A lysine juts from a helix beside an exposed strand edge on phosphopantetheinyl transferase from Bradyrhizobium cosmicum, marking the site that this 71-residue minibinder covers. Every structure and binding outcome here is a computational prediction, and nothing has been measured in an assay.

Target sequence: MDTGKLLFVIKEAFYKSYFPVTGTFLEFHDVSVTIDMHDQSFHAELVQLSKPSLAGYRVIQGRFGNSCGHMVAVVAMPVQQSTARR

Starting binder: PPILPPPAEDGGWHVSAEYLADGRRRTMRLRARSADDIEVEPEFDRAPPEERREGEAIARRLVRRLIRSLQ

Folding the sequences together gives this model.
Amino acid sequence: MDTGKLLFVIKEAFYKSYFPVTGTFLEFHDVSVTIDMHDQSFHAELVQLSKPSLAGYRVIQGRFGNSCGHMVAVVAMPVQQSTARR
Amino acid sequence: PPILPPPAEDGGWHVSAEYLADGRRRTMRLRARSADDIEVEPEFDRAPPEERREGEAIARRLVRRLIRSLQ
């Protein structure tokens, strides 16, 4: 497992979940990632205090996988507005 | 540190999947209403079929596991 590539893929997944919510670009050092290789999970923390939190939260959870030369990291953003009732 | 709140009623999750294969990077967006209701958003459907098959399969598996852990 190329850990440097994994870290880069994870941070990119976080950035792309963060930008639609905040309109804010992140730099590589704005996010600190903790990886659990056994559970194939991570959490990513927005450590740059000058950049906006996600509704008061600074940590997002995710999962990753690597199979047959494909490396994927996923993060999920909860939808806070009902699309069907309002 | 606090973790993101659960989704609103009927909300589910918007999911970003970052994919790397053969030096190419691509973002998949998925909509997950539950661990058993996951859709890949239409924008990604324009990618070449061969590029999508393995990456999408991995992404769907990961999203299922992630959503189950968040519920």

Target residues are labelled as such throughout, and all others belong to the binder. Its first strand pairs with the target's edge strand, with H14, S16, E18 and L20 hydrogen bonding through the backbone to target M77, V75, A73 and M71. E18, T27 and R29 surround the lysine, target K16. The binder's helix lays I58, L62 and L66 across the target's sheet, while its proline-rich N-terminal loop runs past target Y57 and P78. This design begins as the current lead.

Carrying R31→Y and L70→F, the modelled complex appears less stable than that of the current lead. The tyrosine, on the second strand, settles against target V79, which the arginine only grazed, and the phenylalanine keeps the helix end against target Q61. The loop loses contacts, including the P6 backbone hydrogen bond to target Q80, which may outweigh the added packing.

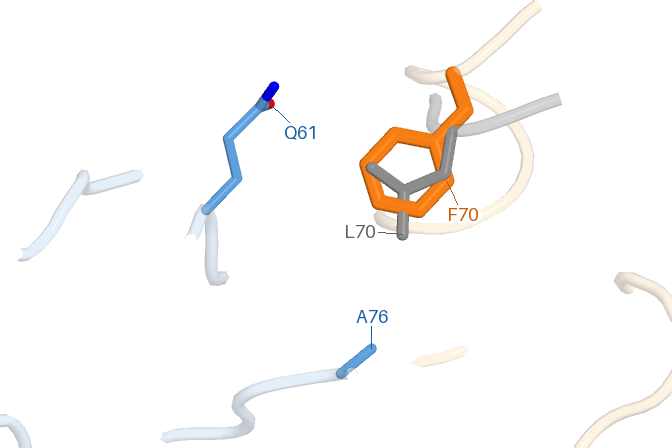
L70→F beside target Q61 and A76, with the old side chain gray, the new one orange and target residues blue. These views use one predicted model apiece and draw its polar contacts as dashes; the text follows the consensus of the predictions, so the two can differ.

With E9→P and T27→S, the mutant is predicted to be a weaker binder than the current lead. Serine preserves the threonine's hydrogen bond to target K16. The new loop proline meets target P78, but P7 leaves that residue and P6 loses its hydrogen bond. A stiffened loop is the likelier cause, though neither mutation is isolated.

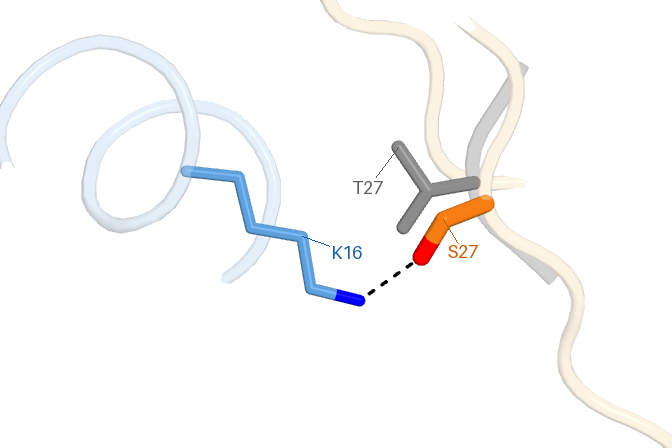
T27→S beside target K16.

The prediction for I3→L, G11→E and H14→Q is essentially unaltered binding. Leucine takes over the isoleucine's contact with target Q61, and glutamine retains the backbone pairing with target M77. Target V79 loses the histidine's side chain and gains the glutamate's, possibly an even trade. The mutations are not kept.

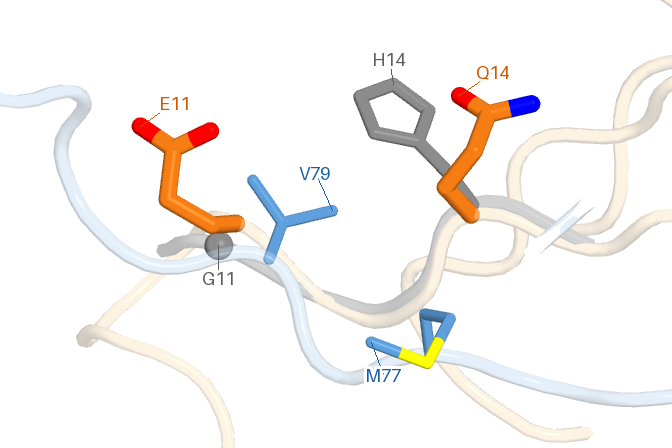
H14→Q and G11→E with target M77 and V79.

Applying G11→E, H14→Q and T27→S yields a binder computed to be about equivalent to the current lead, which stays. The same exchange occurs at target V79, and serine again hydrogen bonds to target K16. The threonine's methyl group seems dispensable in this combination.

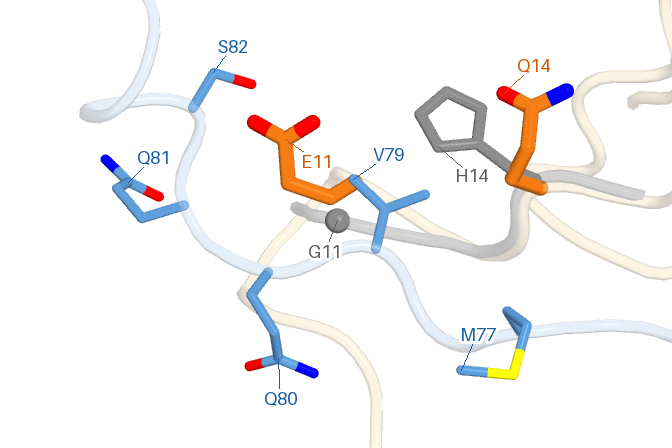
H14→Q and G11→E with target M77, V79, Q80, Q81 and S82.

Introducing I3→L, S16→D and R65→E sharply decreases predicted affinity. The glutamate turns a like-charge pairing with target R63 into a salt bridge, which looks favorable. However, residue 3 shifts from target Q61 to V59, and L4 leaves target Y57 and M77. The aspartate keeps the hydrogen bond to target S17, but enclosing a charge along the paired strand may be costly. The three effects cannot be separated.

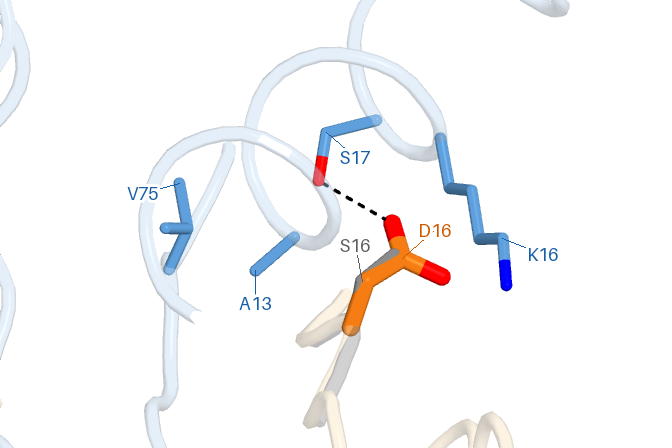
S16→D among target A13, K16, S17 and V75.

Introducing R25→M and E54→R raises predicted affinity. On the second strand, methionine gives up the arginine's salt bridge to target E12 and lies against target V9 as well as F8, a nonpolar patch that plausibly suits an uncharged side chain. On the helix, R54 reaches target C68 while staying against target H70, which gains a backbone hydrogen bond involving E51. Either mutation could be responsible, and both pass into the current lead.

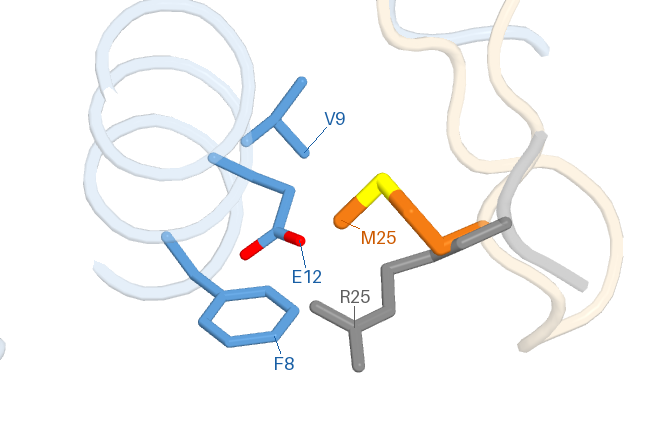
R25→M with target F8, V9 and E12.

Carrying P1→R and A8→Y, the complex appears less stable in the model than the current lead's. The arginine finds no lasting partner where proline rested on target V59. Tyrosine touches target V79 but forfeits the alanine's backbone hydrogen bond to it. With L4 also leaving target Y57 and I60, the loop seems loosened at both ends.

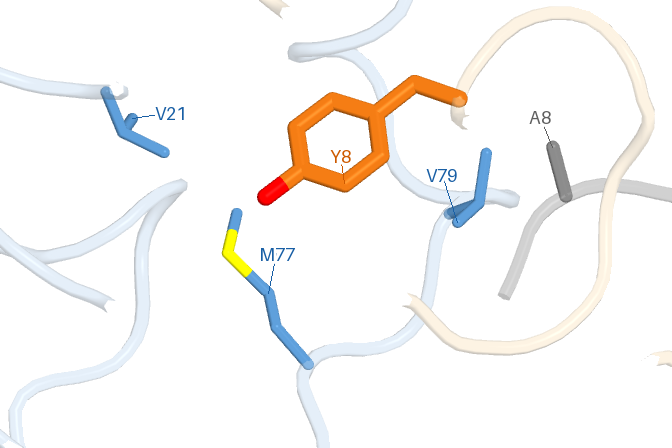
A8→Y near target V21, M77 and V79, with the old binder laid onto the new pose.

With I3→L, G11→E and L70→R, the mutant is expected to bind more weakly than the current lead. I3 sits against target H43, V59 and Q61 in the lead, whereas leucine only brushes target V59. Arginine largely withdraws from target Q61. E11 again reaches target V79, apparently too little to offset the lost nonpolar packing.

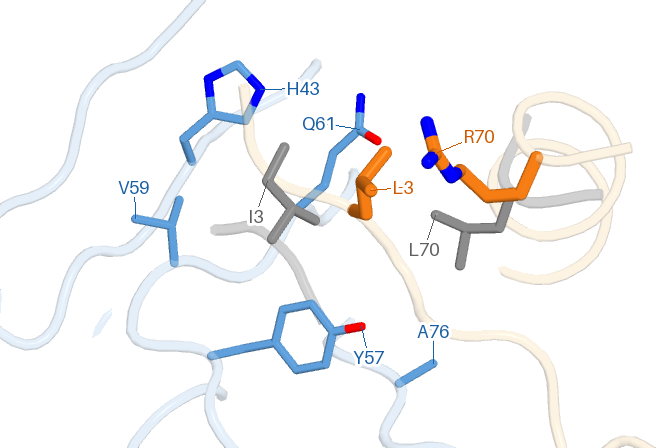
I3→L and L70→R with target H43, Y57, V59, Q61 and A76.

The prediction for A59→L and R65→W is severely impaired binding. Leucine remains as marginal to target V72 and V74 as alanine was, while tryptophan removes a positive charge beside target R63 and reaches target Q40. The losses lie in the loop, where P6, P7 and A8 give up contacts along target P78 to Q80. Extra bulk on the helix may shift the binder, but the local contacts do not explain the drop.

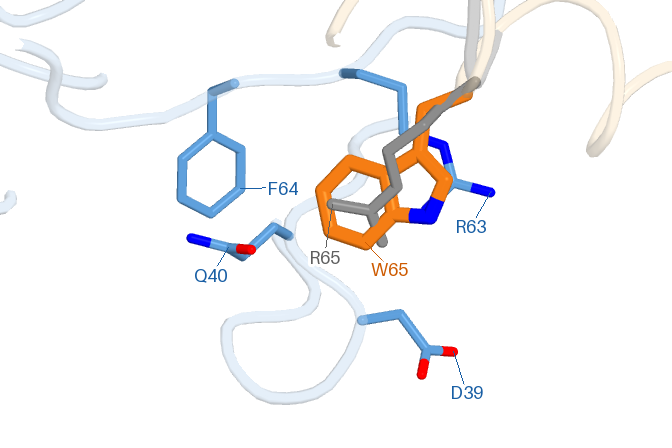
R65→W among target D39, Q40, R63 and F64.

Applying S16→A and E18→F yields a much looser binder in the model. Alanine lacks the hydroxyl that bonded to target S17. Phenylalanine loses the glutamate's place against target E12 and A13, its salt bridge to target K16 and its backbone pairing with target A73. The ring probably fits poorly under the target's helix, although the missing hydroxyl may contribute.

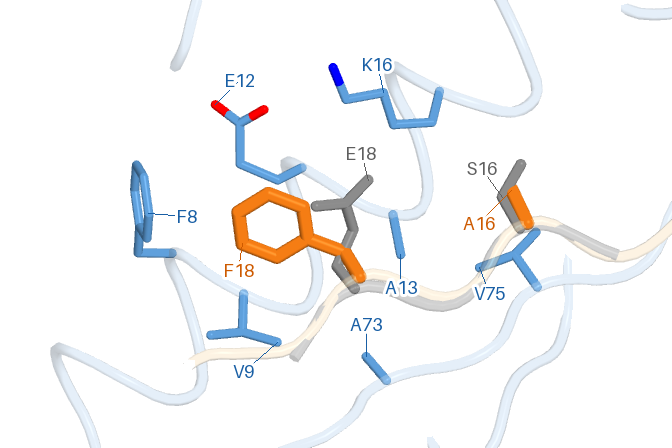
E18→F and S16→A with target E12, A13, K16, A73 and V75.

Introducing E18→M and I58→P greatly decreases computed affinity. Methionine cannot form the salt bridge, but it fills the glutamate's space and keeps the strand paired. Proline abandons the isoleucine's contacts with target S67 and H70 and scarcely reaches target V72. Because it also lacks the amide hydrogen that a helix relies on, it is the stronger suspect.

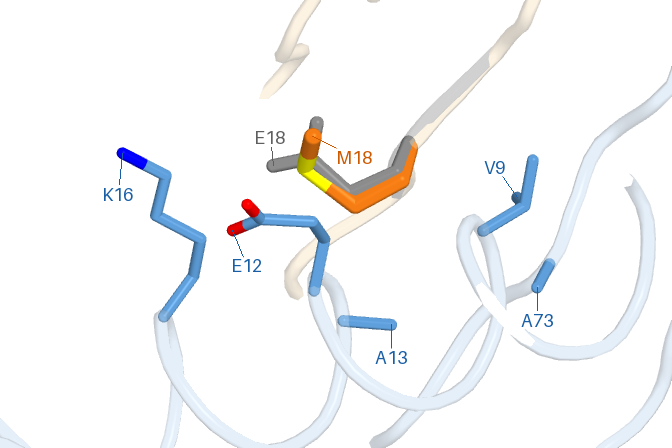
E18→M among target V9, E12, A13, K16 and A73.

Introducing A8→S and L66→K lowers predicted affinity by a wide margin. Lysine hydrogen bonds to target Q61 but loses the leucine's contacts with target G62, V74 and V75, a largely nonpolar surface that presumably has little use for a charge. Serine loses the backbone bond to target V79, so both helix and loop may bear the cost.

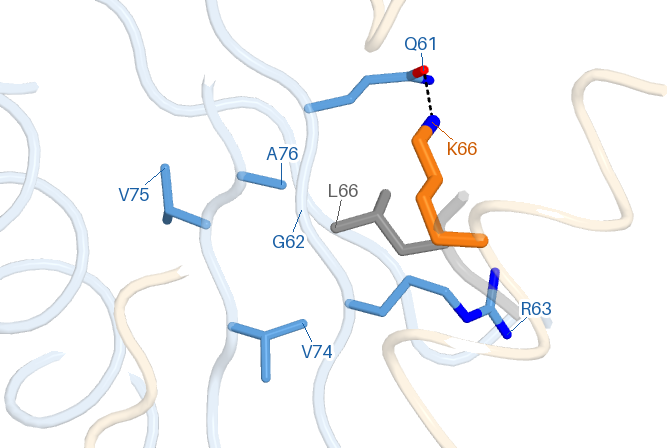
L66→K over target Q61, G62, R63, V74, V75 and A76.

Carrying P5→L and E18→K, the modelled complex appears about as stable as that of the current lead, which is retained. Residue 5 moves from target Y57 to P78. Lysine keeps the glutamate's packing against target E12 and A13 and its backbone bond to target A73. Unless the leucine is compensating, the salt bridge to target K16 seems to matter less than a slender, flexible chain in this slot, which is flanked by both charges.

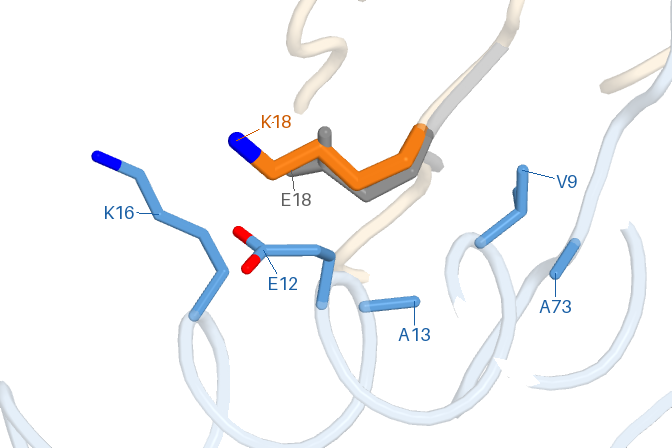
E18→K among target V9, E12, A13, K16 and A73.

With I58→M and A59→G, the mutant is predicted to be a far weaker binder than the current lead. Methionine stays on target S67 and V72 but trades target H70 for G65. Glycine removes little direct contact, yet it tends to destabilize helices. The loop also slips from target P78 to Q80, suggesting a change in how the whole binder sits.

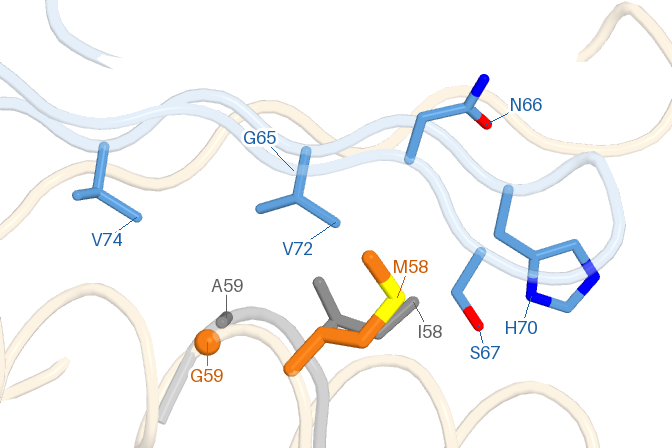
I58→M and A59→G with target G65, S67, H70, V72 and V74.

The prediction for V63→I and I67→M is binding much as before, and neither is adopted. Isoleucine has less contact with target V74 than valine did, and methionine loses a faint touch on target A76. The loop rearranges, with L4 gaining a backbone bond to target Q61 as P6 loses its bond to target Q80. Both helix positions appear tolerant of conservative changes.

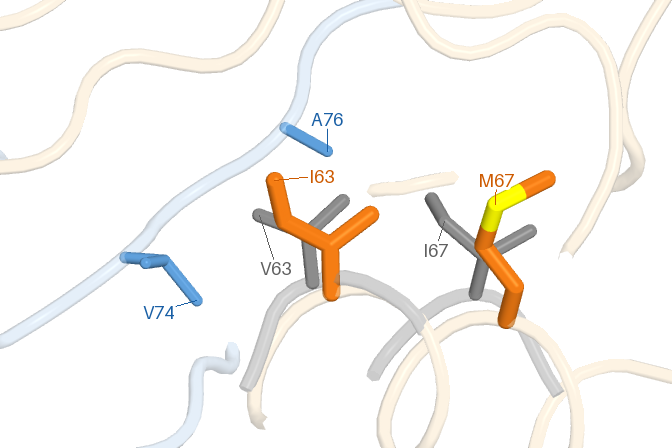
V63→I and I67→M near target V74 and A76.

Applying R54→D and L62→W yields a binder computed to be much looser. The short aspartate reaches neither target C68 nor H70. Tryptophan covers most of the leucine's footprint, including target F64, G65, V72 and V74, but its bulk may lift the helix from this close-fitting surface. P6 and A8 also lose their backbone bonds to the target, and either mutation could be to blame.

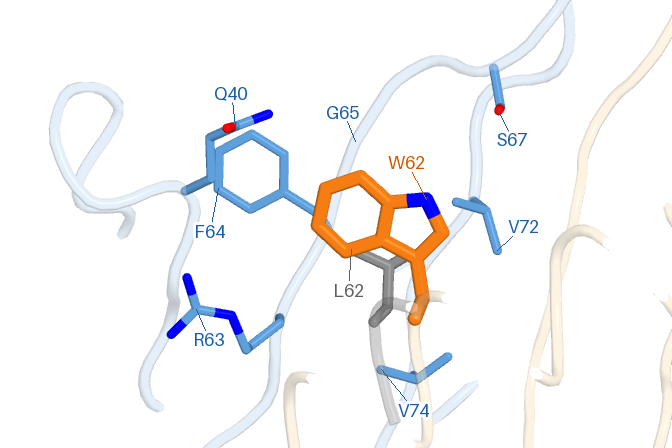
L62→W over target R63, F64, G65, V72 and V74.

Introducing I3→L, H14→Q and S69→E decreases expected affinity. Near the helix end, glutamate forms a salt bridge with target R63, which serine hardly reached. Against that, residue 3 no longer holds the target, glutamine drops the histidine's contact with target V79, and L4 leaves target Y57, I60 and M77. These losses probably outweigh the new charge pair.

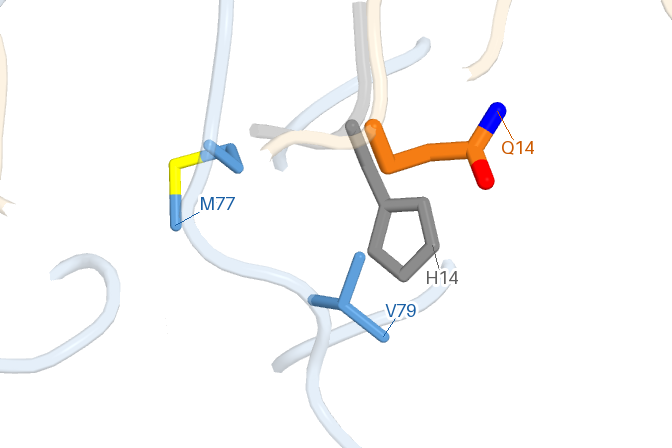
H14→Q beside target M77 and V79.

Introducing G11→E, T27→S and S69→E raises predicted affinity, and this mutant becomes the current lead. E11 adds a side chain against target V79, S27 keeps the hydrogen bond to target K16, and E69 pairs with target R63 despite the like charge of target D39 nearby. This time the loop holds, and A8 also reaches target Q81. Since the first two mutations made little difference alongside H14→Q in the starting design, the salt bridge is a plausible source of the gain, though it is never tested alone.

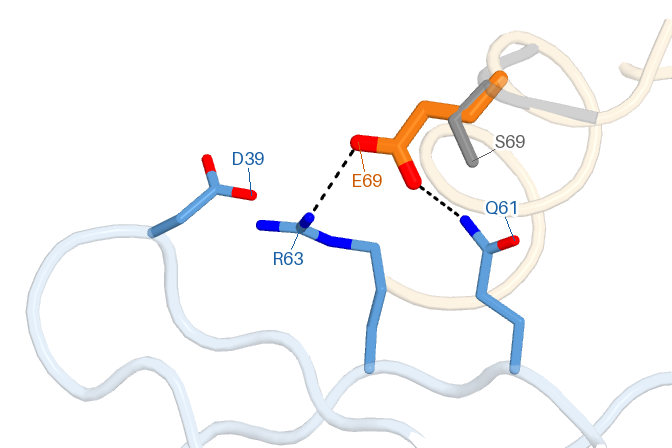
S69→E with target D39, Q61 and R63.

That mutant is the best design overall. It carries G11→E, R25→M, T27→S, E54→R and S69→E, has a confidently modelled interface, and is predicted to bind better than the starting design.

Final binder: PPILPPPAEDEGWHVSAEYLADGRMRSMRLRARSADDIEVEPEFDRAPPEERRRGEAIARRLVRRLIRELQ

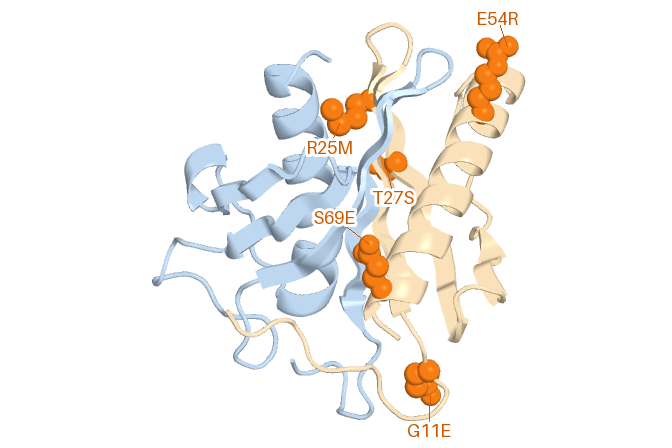
The final complex, with the target pale blue, the binder pale orange and side chains that differ from the start as orange spheres.

The predictions favor a binder that pairs a strand with target M71 to M77 and covers the adjoining sheet with medium-sized aliphatic side chains, as I58, L62 and L66 do. Along the strands they favor serine at 16, a long, flexible side chain of either charge at 18, and a small hydroxyl at 27 for target K16. At the margins, the preferred combination has methionine at 25 against target F8 and V9, arginine at 54 by target H70, and glutamate at 69 opposite target R63. The loop fares best with I3 and L4 against the target and with alanine at 8, its backbone bonded to target V79.

Because the mutations come in groups, what to avoid is an inference. The largest predicted losses accompany proline, glycine, bulky residues or a lysine on the helix's contact face, an aromatic ring at 18, and aspartate at 16. A new salt bridge seems a poor bargain whenever the N-terminal loop loses its hold on the target.